Designing an antibody Fv against a Nocardiaceae DUF3263 domain-containing protein

Target sequence: MTPNERSILEFAERWHRFDGGDEYILPTFGITPAVFYQRVLRLLIVGNSNGMDMPTCELLRQLCYRKLALLRPERTPINGALKLPASPPECA

Starting Fv, with each chain numbered sequentially: VH: QITLKESGPTLVKPTQTLTLTCTFSGFSLSAVPILLSWIRQPPGKALEWLASIFGKGKTLYNPSLKSRLTVTKDTSKNQVVLTMTNMDPVDTATYYCARFTPHGFDYWGQGTLVTVSS VL: DIQMTQSPSSLSTSVGDRVTITCRASQDIKYFLAWYQQKPGKAPKLLIYDASNLFSGVASRFSGSGSGTDFTFTISSLQPEDVATYFCQQDYPLPFTFGQGTKLEIK

Modelled complex:
């Protein structure tokens, strides 16, 4: 896990309890909230959450799916909206 | 230098609405990840969190008091305003403005005692 | 709401003594606990965050430990200026909740 990836997970773990801290994501990381939550979700799936307990990982995963459904990128894919899995992937 | 200062009435009658203003300096609500918060302490009792506001105006309220509380901000004046309706003698407390960061409530105003009595 | 229960409610001891105060959360709050010092008529001062991290500018005689539901705050050698009320606070779920405090006095 890179230092940037660790910083992303630490921010998500700190702020998820308050519904994400979305307004601080762009100033802190230089990315949109949608991109941020996509990266958090990928990190949880590939098992880079080794210092995080399963209940917290599950809460972050659910947060990511809820946020991605709400924050839908304005740049919609041709012929449809961004597709999310029907159910969230399991934490690794 | 980070400062916060509460201002408003020190005496309020039962049923009236309390309005308190927090004036802060030395930081921006949008430049650092913080929640500007209102916390009260009845004499001799534990602190009670009332409400917080994000730099973009999203608000968080203590559910037990949510129907009585409103927090707004005026970024141009570096001010956050608490409004609490239907005051009662049990609401007598010192009211603090404080900022919440990943390091907890790191800076507090001096507080203002609000007494509710007829 | 998470109840934060401190023990003892008051403590009287001598300069140079080791002081231990405990805080129990009614539910698992992981490490999301802070300790504050409050002197009469003053606002709280943050001492410890995330259960064990010393806040900037705080004297090294203050320390904290614990996780989950049971937390400990320690002053390694009590100084006269440490007379105050000490309390814990959790920031894991909303609402933020505070312990009732431990009043520390010198004999």
């Amino acid at each position: 896990m890179t230092p940037n990836e660790r910083s992303i997970l630490e921010f998500a773990e700190r702020w998820h309890r308050f519904d994400g801290g979305d307004e601080y994501i762009l100033p802190t990381f230089g990315i949109t909230p949608a991109v941020f939550y996509q990266r958090v979700l990928r990190l949880l799936i590939v098992g880079n959450s080794n210092g995080m307990d399963m209940p917290t990982c599950e809460l972050l995963r659910q947060l990511c799916y809820r946020k991605l459904a709400l924050l839908r990128p304005e740049r919609t894919p041709i012929n449809g909206a961004l597709k999310l899995p029907a159910s969230p992937p399991e934490c690794a | 230098q980070i400062t916060l200062k509460e201002s408003g009435p020190t005496l309020v009658k039962p049923t009236q609405t309390l309005t308190l203003t927090c004036t802060f300096s030395g930081f921006s609500l949008s430049a650092v990840p913080i929640l500007l918060s209102w916390i009260r302490q009845p004499p001799g009792k534990a602190l009670e969190w009332l409400a917080s506001i994000f730099g973009k105006g999203k608000t968080l309220y203590n559910p037990s008091l949510k129907s009585r509380l409103t927090v707004t901000k005026d970024t141009s004046k570096n001010q956050v305003v608490l409004t609490m309706t239907n005051m009662d003698p049990v609401d007598t407390a010192t009211y603090y403005c404080a900022r919440f960061t990943p390091h907890g409530f790191d800076y507090w105003g001096q507080g203002t005692l609000v007494t509710v009595s007829s | 709401d998470i109840q934060m229960t401190q023990s003892p409610s008051s403590l009287s001891t001598s300069v140079g003594d080791r002081v231990t105060i405990t805080c129990r959360a009614s539910q698992d709050i992981k490490y999301f606990l802070a300790w504050y010092q409050q002197k009469p008529g003053k606002a709280p001062k943050l001492l410890i965050y995330d259960a064990s991290n010393l806040f900037s500018g705080v004297a090294s005689r203050f320390s904290g430990s614990g996780s989950g539901t049971d937390f400990t705050f320690t002053i390694s050698s009590l100084q006269p200026e440490d007379v105050a009320t000490y309390f814990c606070q959790q920031d894991y779920p909303l609402p933020f909740t505070f312990g009732q405090g431990t009043k520390l006095e010198i004999k």

Every structure and every verdict on binding here comes from a computed prediction, and none from a measurement.

1. What do heavy-chain K56T and light-chain K30Q and F96D do to the starting design? Prediction: The variant ranks lower, so the starting design remains the current lead. Originally, heavy-chain Lys56 contacts target Glu23, light-chain Lys30 forms a salt bridge with target Asp53, and light-chain Phe96 rests against target Phe18. The variant cannot be placed reliably, but putting a charge beside Phe18 may be costly.

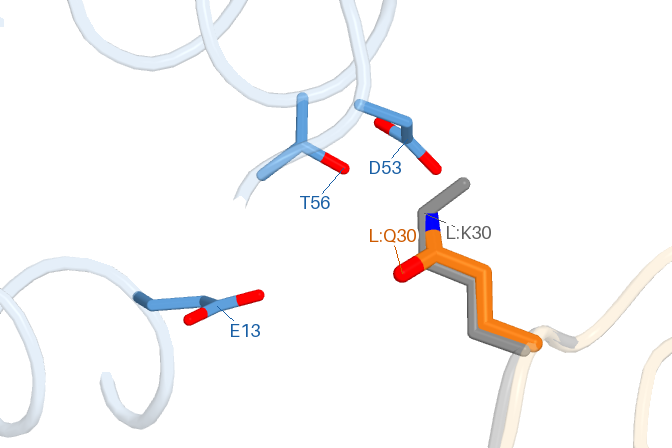
Light-chain K30Q overlaid on the earlier pose, with the old side chain gray, the new one orange and target Glu13, Asp53 and Thr56 blue. Throughout, dashed lines are the polar contacts of just the one model drawn; the discussion ignores those that don't recur across predictions.

2. How do heavy-chain L60F and light-chain K30R fare? Prediction: Predicted binding is stronger, and both mutations are kept. Heavy-chain Phe60 packs against target Phe18, which leucine only grazes. Light-chain Arg30 trades the salt bridge to target Asp53 for one to Glu13, and also reaches the target's Gly51 backbone and Met52. Aromatic packing, arginine's broader hydrogen-bonding reach, or both could account for the gain.

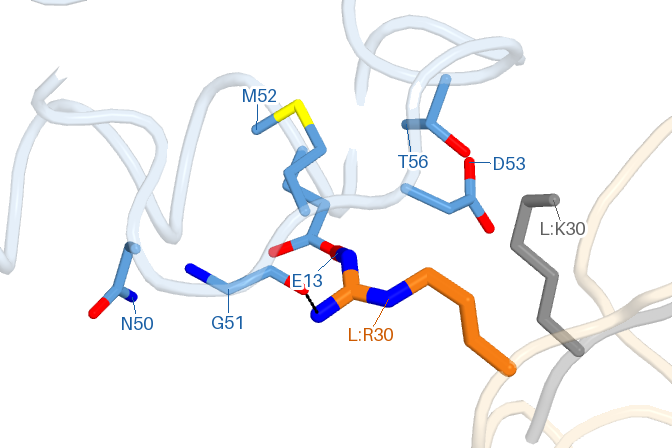
Light-chain K30R with target Glu13, Gly51, Met52 and Asp53.

3. What follows from heavy-chain L35A and F60Y with light-chain F96N? Prediction: This is a poorer predicted binder than the current lead. All three replaced residues touch target Phe18, and heavy-chain Leu35 also meets target Trp15. No dependable pose emerges, though smaller or more polar side chains plausibly weaken this hydrophobic cluster.

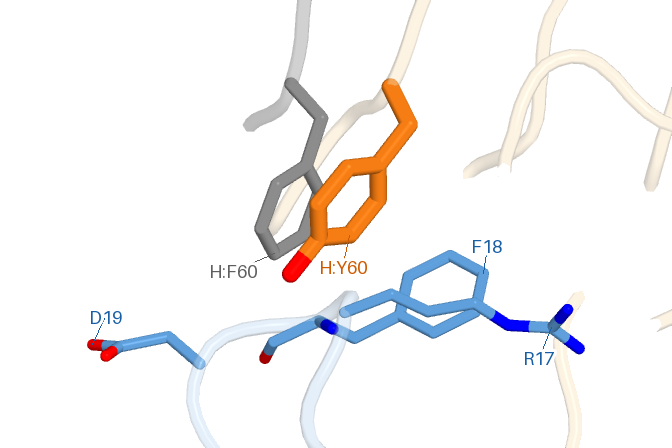
Heavy-chain F60Y with target Arg17, Phe18 and Asp19.

4. What about light-chain Y31K and D91N? Prediction: The ranking is essentially unchanged, and the current lead stays. Light-chain Asn91 replaces a salt bridge to target Arg17 with a hydrogen bond and keeps the backbone bond, suggesting that the charge is dispensable. Light-chain Tyr31 only skims target Glu13 and Arg14, and lysine there finds no lasting partner.

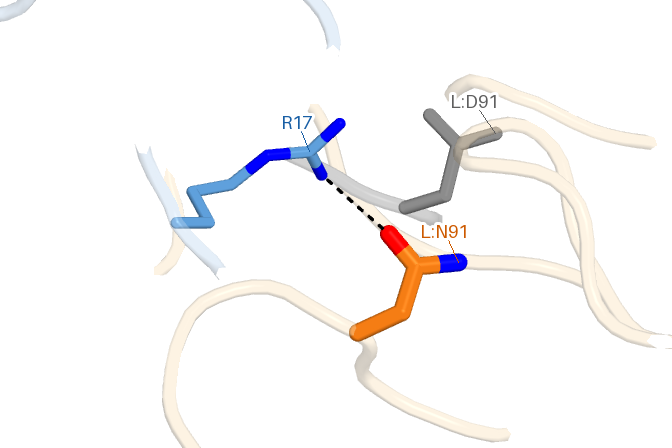
Light-chain D91N with target Arg17.

5. How does heavy-chain F54Y combine with light-chain F96T? Prediction: Predicted affinity is lower, and neither is kept. In the current lead, heavy-chain Phe54 lies among target Trp15, Phe18, Gly21, Glu23 and Tyr24, while light-chain Phe96 adjoins Phe18. Hydroxyl groups may be awkward in these largely nonpolar surroundings, but the variant's placement is too uncertain to tell.

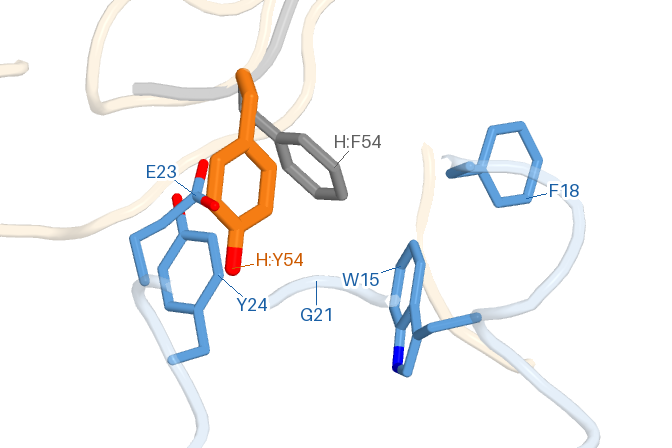
Heavy-chain F54Y overlaid on the earlier pose, with target Trp15, Phe18 and Tyr24.

6. What happens with heavy-chain K58F and light-chain R30K? Prediction: The variant ranks far lower and is dropped. Phenylalanine cannot preserve the salt bridge from heavy-chain Lys58 to target Asp19. At light-chain position 30, lysine retains the charge but may not span target Glu13, Gly51 and Met52 as arginine does. Without a trustworthy pose, both explanations are tentative.

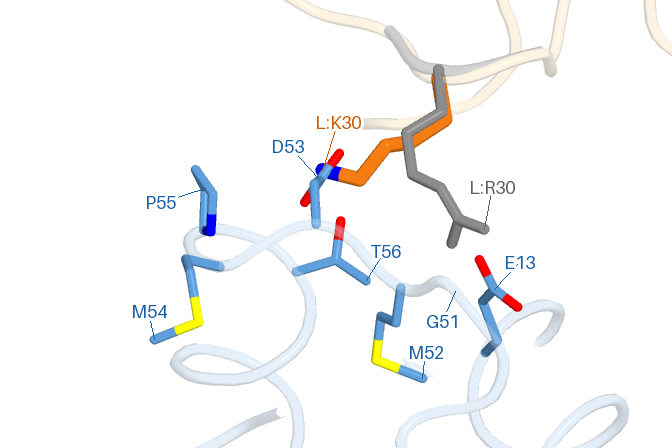
Light-chain R30K overlaid on the earlier pose, with target Glu13, Gly51 and Met52.

7. Where do heavy-chain P33K and G55A leave the design? Prediction: Predicted binding is much weaker, so the current lead stands. Heavy-chain Pro33 nestles against target Phe11, Trp15 and Tyr24, and the backbone of heavy-chain Gly55 hydrogen-bonds to Tyr24. The new contacts are unresolved, but lysine probably suits that aromatic patch poorly, and alanine may restrict the loop's shape.

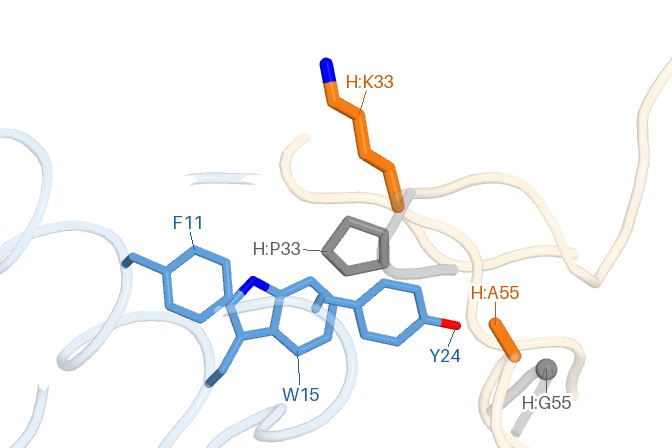
Heavy-chain P33K and G55A overlaid on the earlier pose, with target Phe11, Trp15 and Tyr24.

8. What is the effect of heavy-chain S30I and L35N? Prediction: The result is a far poorer predicted binder and is set aside. Heavy-chain Ser30 only brushes target Tyr24, whereas heavy-chain Leu35 sits against target Trp15 and Phe18. No clear pose results. Losing leucine's hydrophobic surface would fit both this variant and variant 3, although neither isolates it.

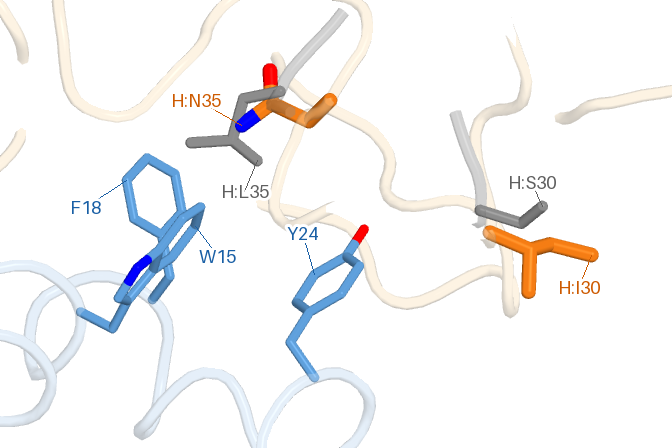
Heavy-chain L35N and S30I with target Trp15, Phe18 and Tyr24.

9. How do light-chain R30Y and D91E compare with the current lead? Prediction: They rank lower and are not carried forward. Light-chain Tyr30 lies against target Pro55 and Leu59, giving up arginine's contacts with Glu13, Gly51 and Met52. Light-chain Glu91 keeps the salt bridge to target Arg17 but loses the backbone bond. The Fv also shifts, and light-chain Asp50 loses its salt bridge to target Arg14, which may add to the cost.

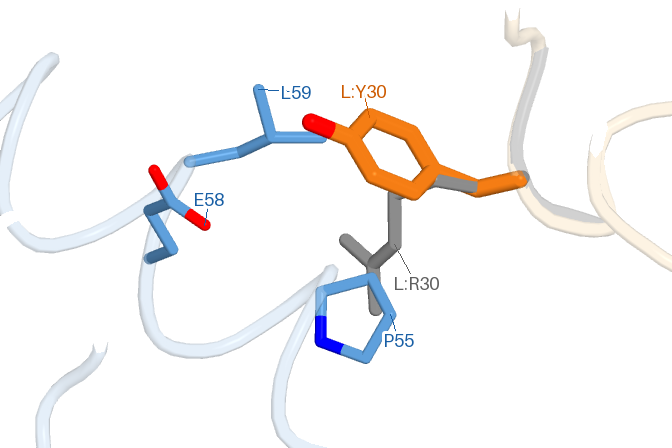
Light-chain R30Y with target Pro55, Glu58 and Leu59, the old binder overlaid on the new pose.

10. What comes of light-chain P93Y and F96I? Prediction: Predicted affinity is higher, making this the current lead. Light-chain Tyr93 grazes target Arg17, as proline does, and also Asp53. Light-chain Ile96 has less contact with target Phe18 than phenylalanine has. These contacts do not explain the gain, though new packing between light-chain Leu94 and target Arg17 may contribute.

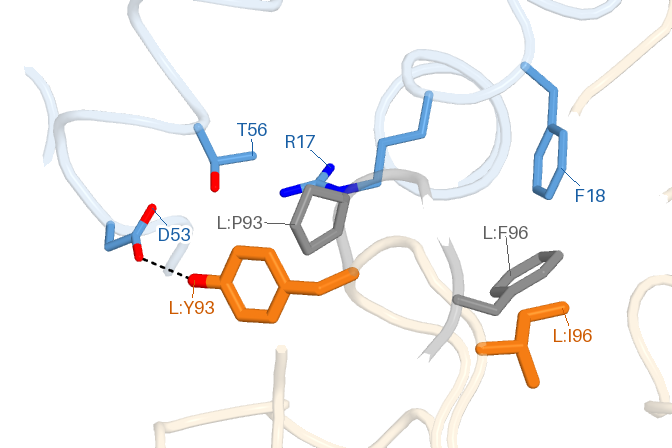
Light-chain P93Y and F96I with target Arg17, Phe18 and Asp53.

11. What if heavy-chain F60W accompanies light-chain I96L? Prediction: Predicted binding weakens, and both are discarded. Heavy-chain Trp60 still meets target Phe18 and adds a hydrogen bond to the target's Arg17 backbone, while light-chain position 96 stays marginal. However, heavy-chain Pro33 loses target Phe11 and Trp15, so the local gain may come at the expense of packing elsewhere.

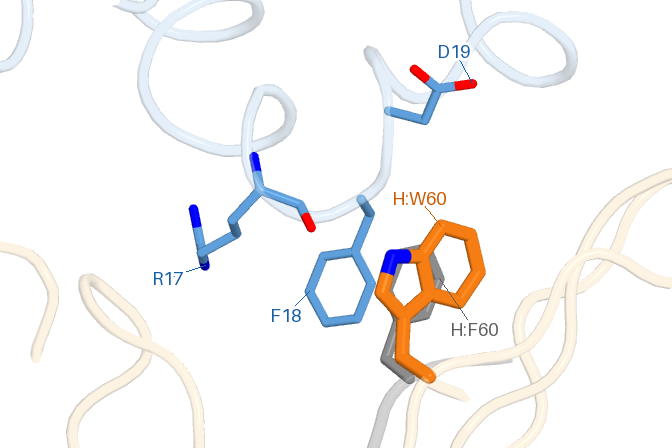
Heavy-chain F60W with target Arg17, Phe18 and Asp19.

12. How does the design respond to heavy-chain F100P and light-chain R30K? Prediction: Predicted affinity is far lower, leaving the current lead in place. There, heavy-chain Phe100 touches target Trp15, and light-chain Arg30 engages target Glu13 and the Asn50 backbone. The variant has no reliable placement. Proline removes an aromatic ring and could distort the loop, while R30K again accompanies a large drop without being tested alone.

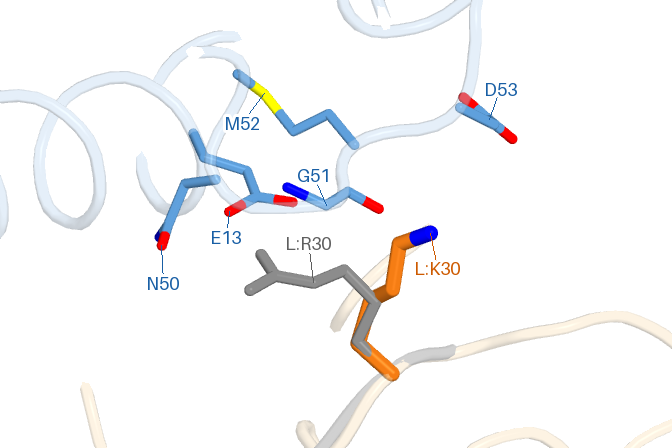
Light-chain R30K overlaid on the earlier pose, with target Glu13, Asn50 and Gly51.

13. What do heavy-chain I34L and light-chain F32L and D91N produce? Prediction: They give a better predicted binder, and all three are kept. Heavy-chain Leu34 turns a faint contact with target Tyr24 into a backbone hydrogen bond, and heavy-chain Gly55 gains one to target Glu23. Light-chain Leu32 retains target Arg14 but releases Glu13. Light-chain position 91 by now only skirts Arg14, with either side chain. A better backbone fit is one possible cause.

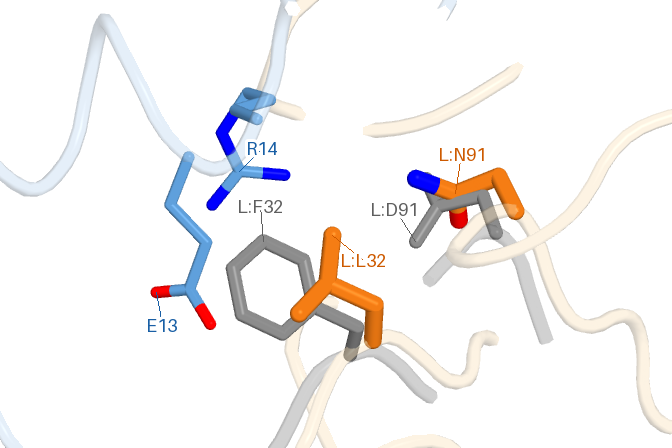
Light-chain F32L and D91N with target Glu13 and Arg14.

14. How do heavy-chain F60I and P102Y perform? Prediction: This pair ranks lower and is left behind. Heavy-chain Ile60 keeps target Phe18 but loses Asp19. Heavy-chain Tyr102 still leans on target Arg14, yet lacks proline's backbone bond to it and its packing against target Trp15. Either set of losses could matter.

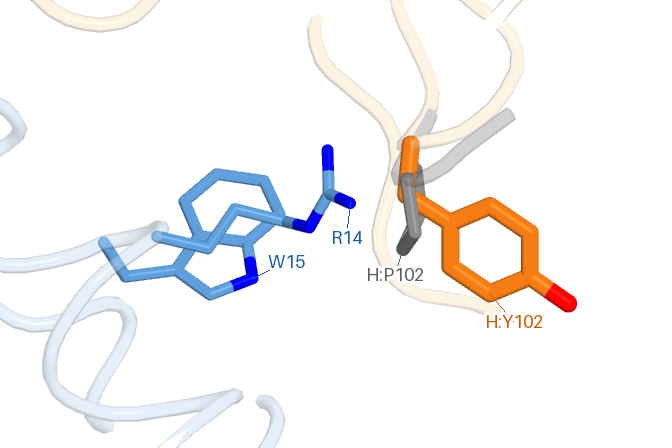
Heavy-chain P102Y with target Arg14 and Trp15.

15. What results from heavy-chain L34T with light-chain Y31K? Prediction: The variant ranks higher and becomes the current lead. Heavy-chain Thr34 preserves the backbone bond to target Tyr24, while light-chain Lys31 gives up faint contacts with target Glu10, Glu13 and Arg14. Elsewhere, heavy-chain Phe100 moves from target Phe18 to Trp15. The contacts offer no clear reason for the improvement.

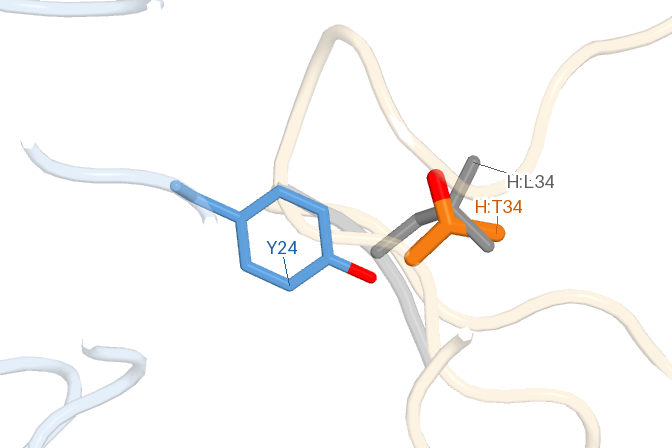
Heavy-chain L34T with target Tyr24.

16. What about heavy-chain S30V and K56Y with light-chain Y93E? Prediction: Predicted binding is weaker, and none is adopted. Heavy-chain position 30 remains peripheral. Heavy-chain Tyr56 lies against target Glu23 and Tyr24 but lacks lysine's backbone bond to Glu23. Light-chain Glu93 loses tyrosine's packing against target Arg17 and forms no salt bridge in return, suggesting that an opposite charge is not enough here.

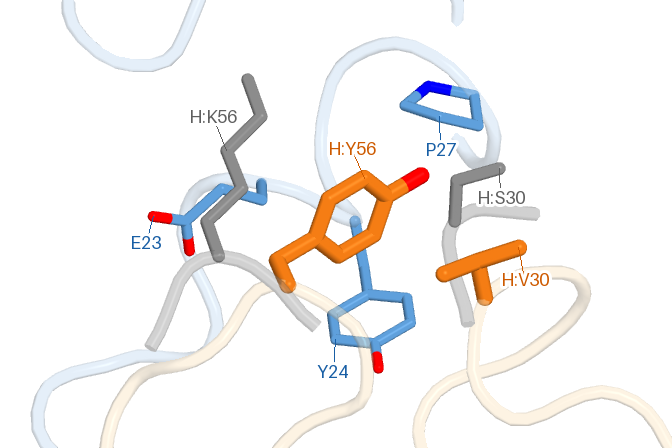
Heavy-chain K56Y and S30V with target Glu23, Tyr24 and Pro27.

The best design overall is variant 15, which ranks far higher than the start and has a confidently predicted interface. It carries heavy-chain I34T and L60F, and light-chain K30R, Y31K, F32L, D91N, P93Y and F96I.

Its sequence: VH: QITLKESGPTLVKPTQTLTLTCTFSGFSLSAVPTLLSWIRQPPGKALEWLASIFGKGKTFYNPSLKSRLTVTKDTSKNQVVLTMTNMDPVDTATYYCARFTPHGFDYWGQGTLVTVSS VL: DIQMTQSPSSLSTSVGDRVTITCRASQDIRKLLAWYQQKPGKAPKLLIYDASNLFSGVASRFSGSGSGTDFTFTISSLQPEDVATYFCQQNYYLPITFGQGTKLEIK

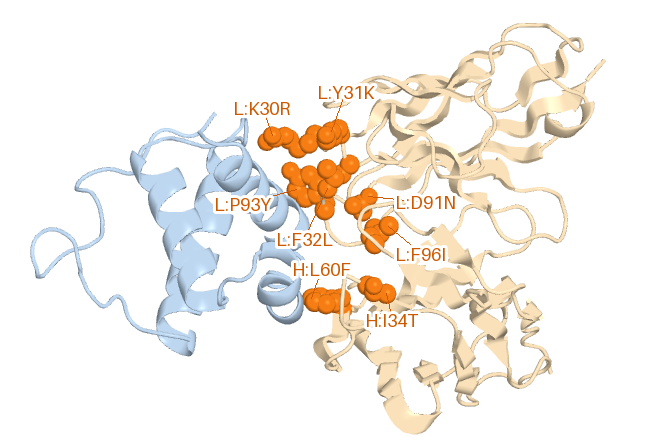
The whole final complex, with the target pale blue, the binder pale orange and side chains that differ from the start as orange spheres.

What does this target want from a binder? The predictions favor hydrophobic cover for target Phe11, Trp15, Phe18 and Tyr24, supplied by heavy-chain Pro33, Leu35, Phe54, Phe60, Phe100 and Pro102 and light-chain Leu94. Backbone hydrogen bonds from heavy-chain positions 29, 34, 55 and 56 hold target Tyr24 and Glu23. Around this core, the predictions favor complementary charges: heavy-chain Lys58 for target Asp19, light-chain Asp50 for target Arg14, and light-chain Arg30 for target Glu13, with added bonds to the target's Asn50 and Gly51 backbone. Target Arg17 is met by packing and a backbone bond from light-chain residues 92 to 94, with no apparent need for an acid.

Because mutations always come in groups, advice on any single position is an inference. With that caveat, the predictions favor avoiding more polar residues at heavy-chain positions 33, 35 and 54 and light-chain position 96, and leaving heavy-chain Phe60 and light-chain Arg30 in place.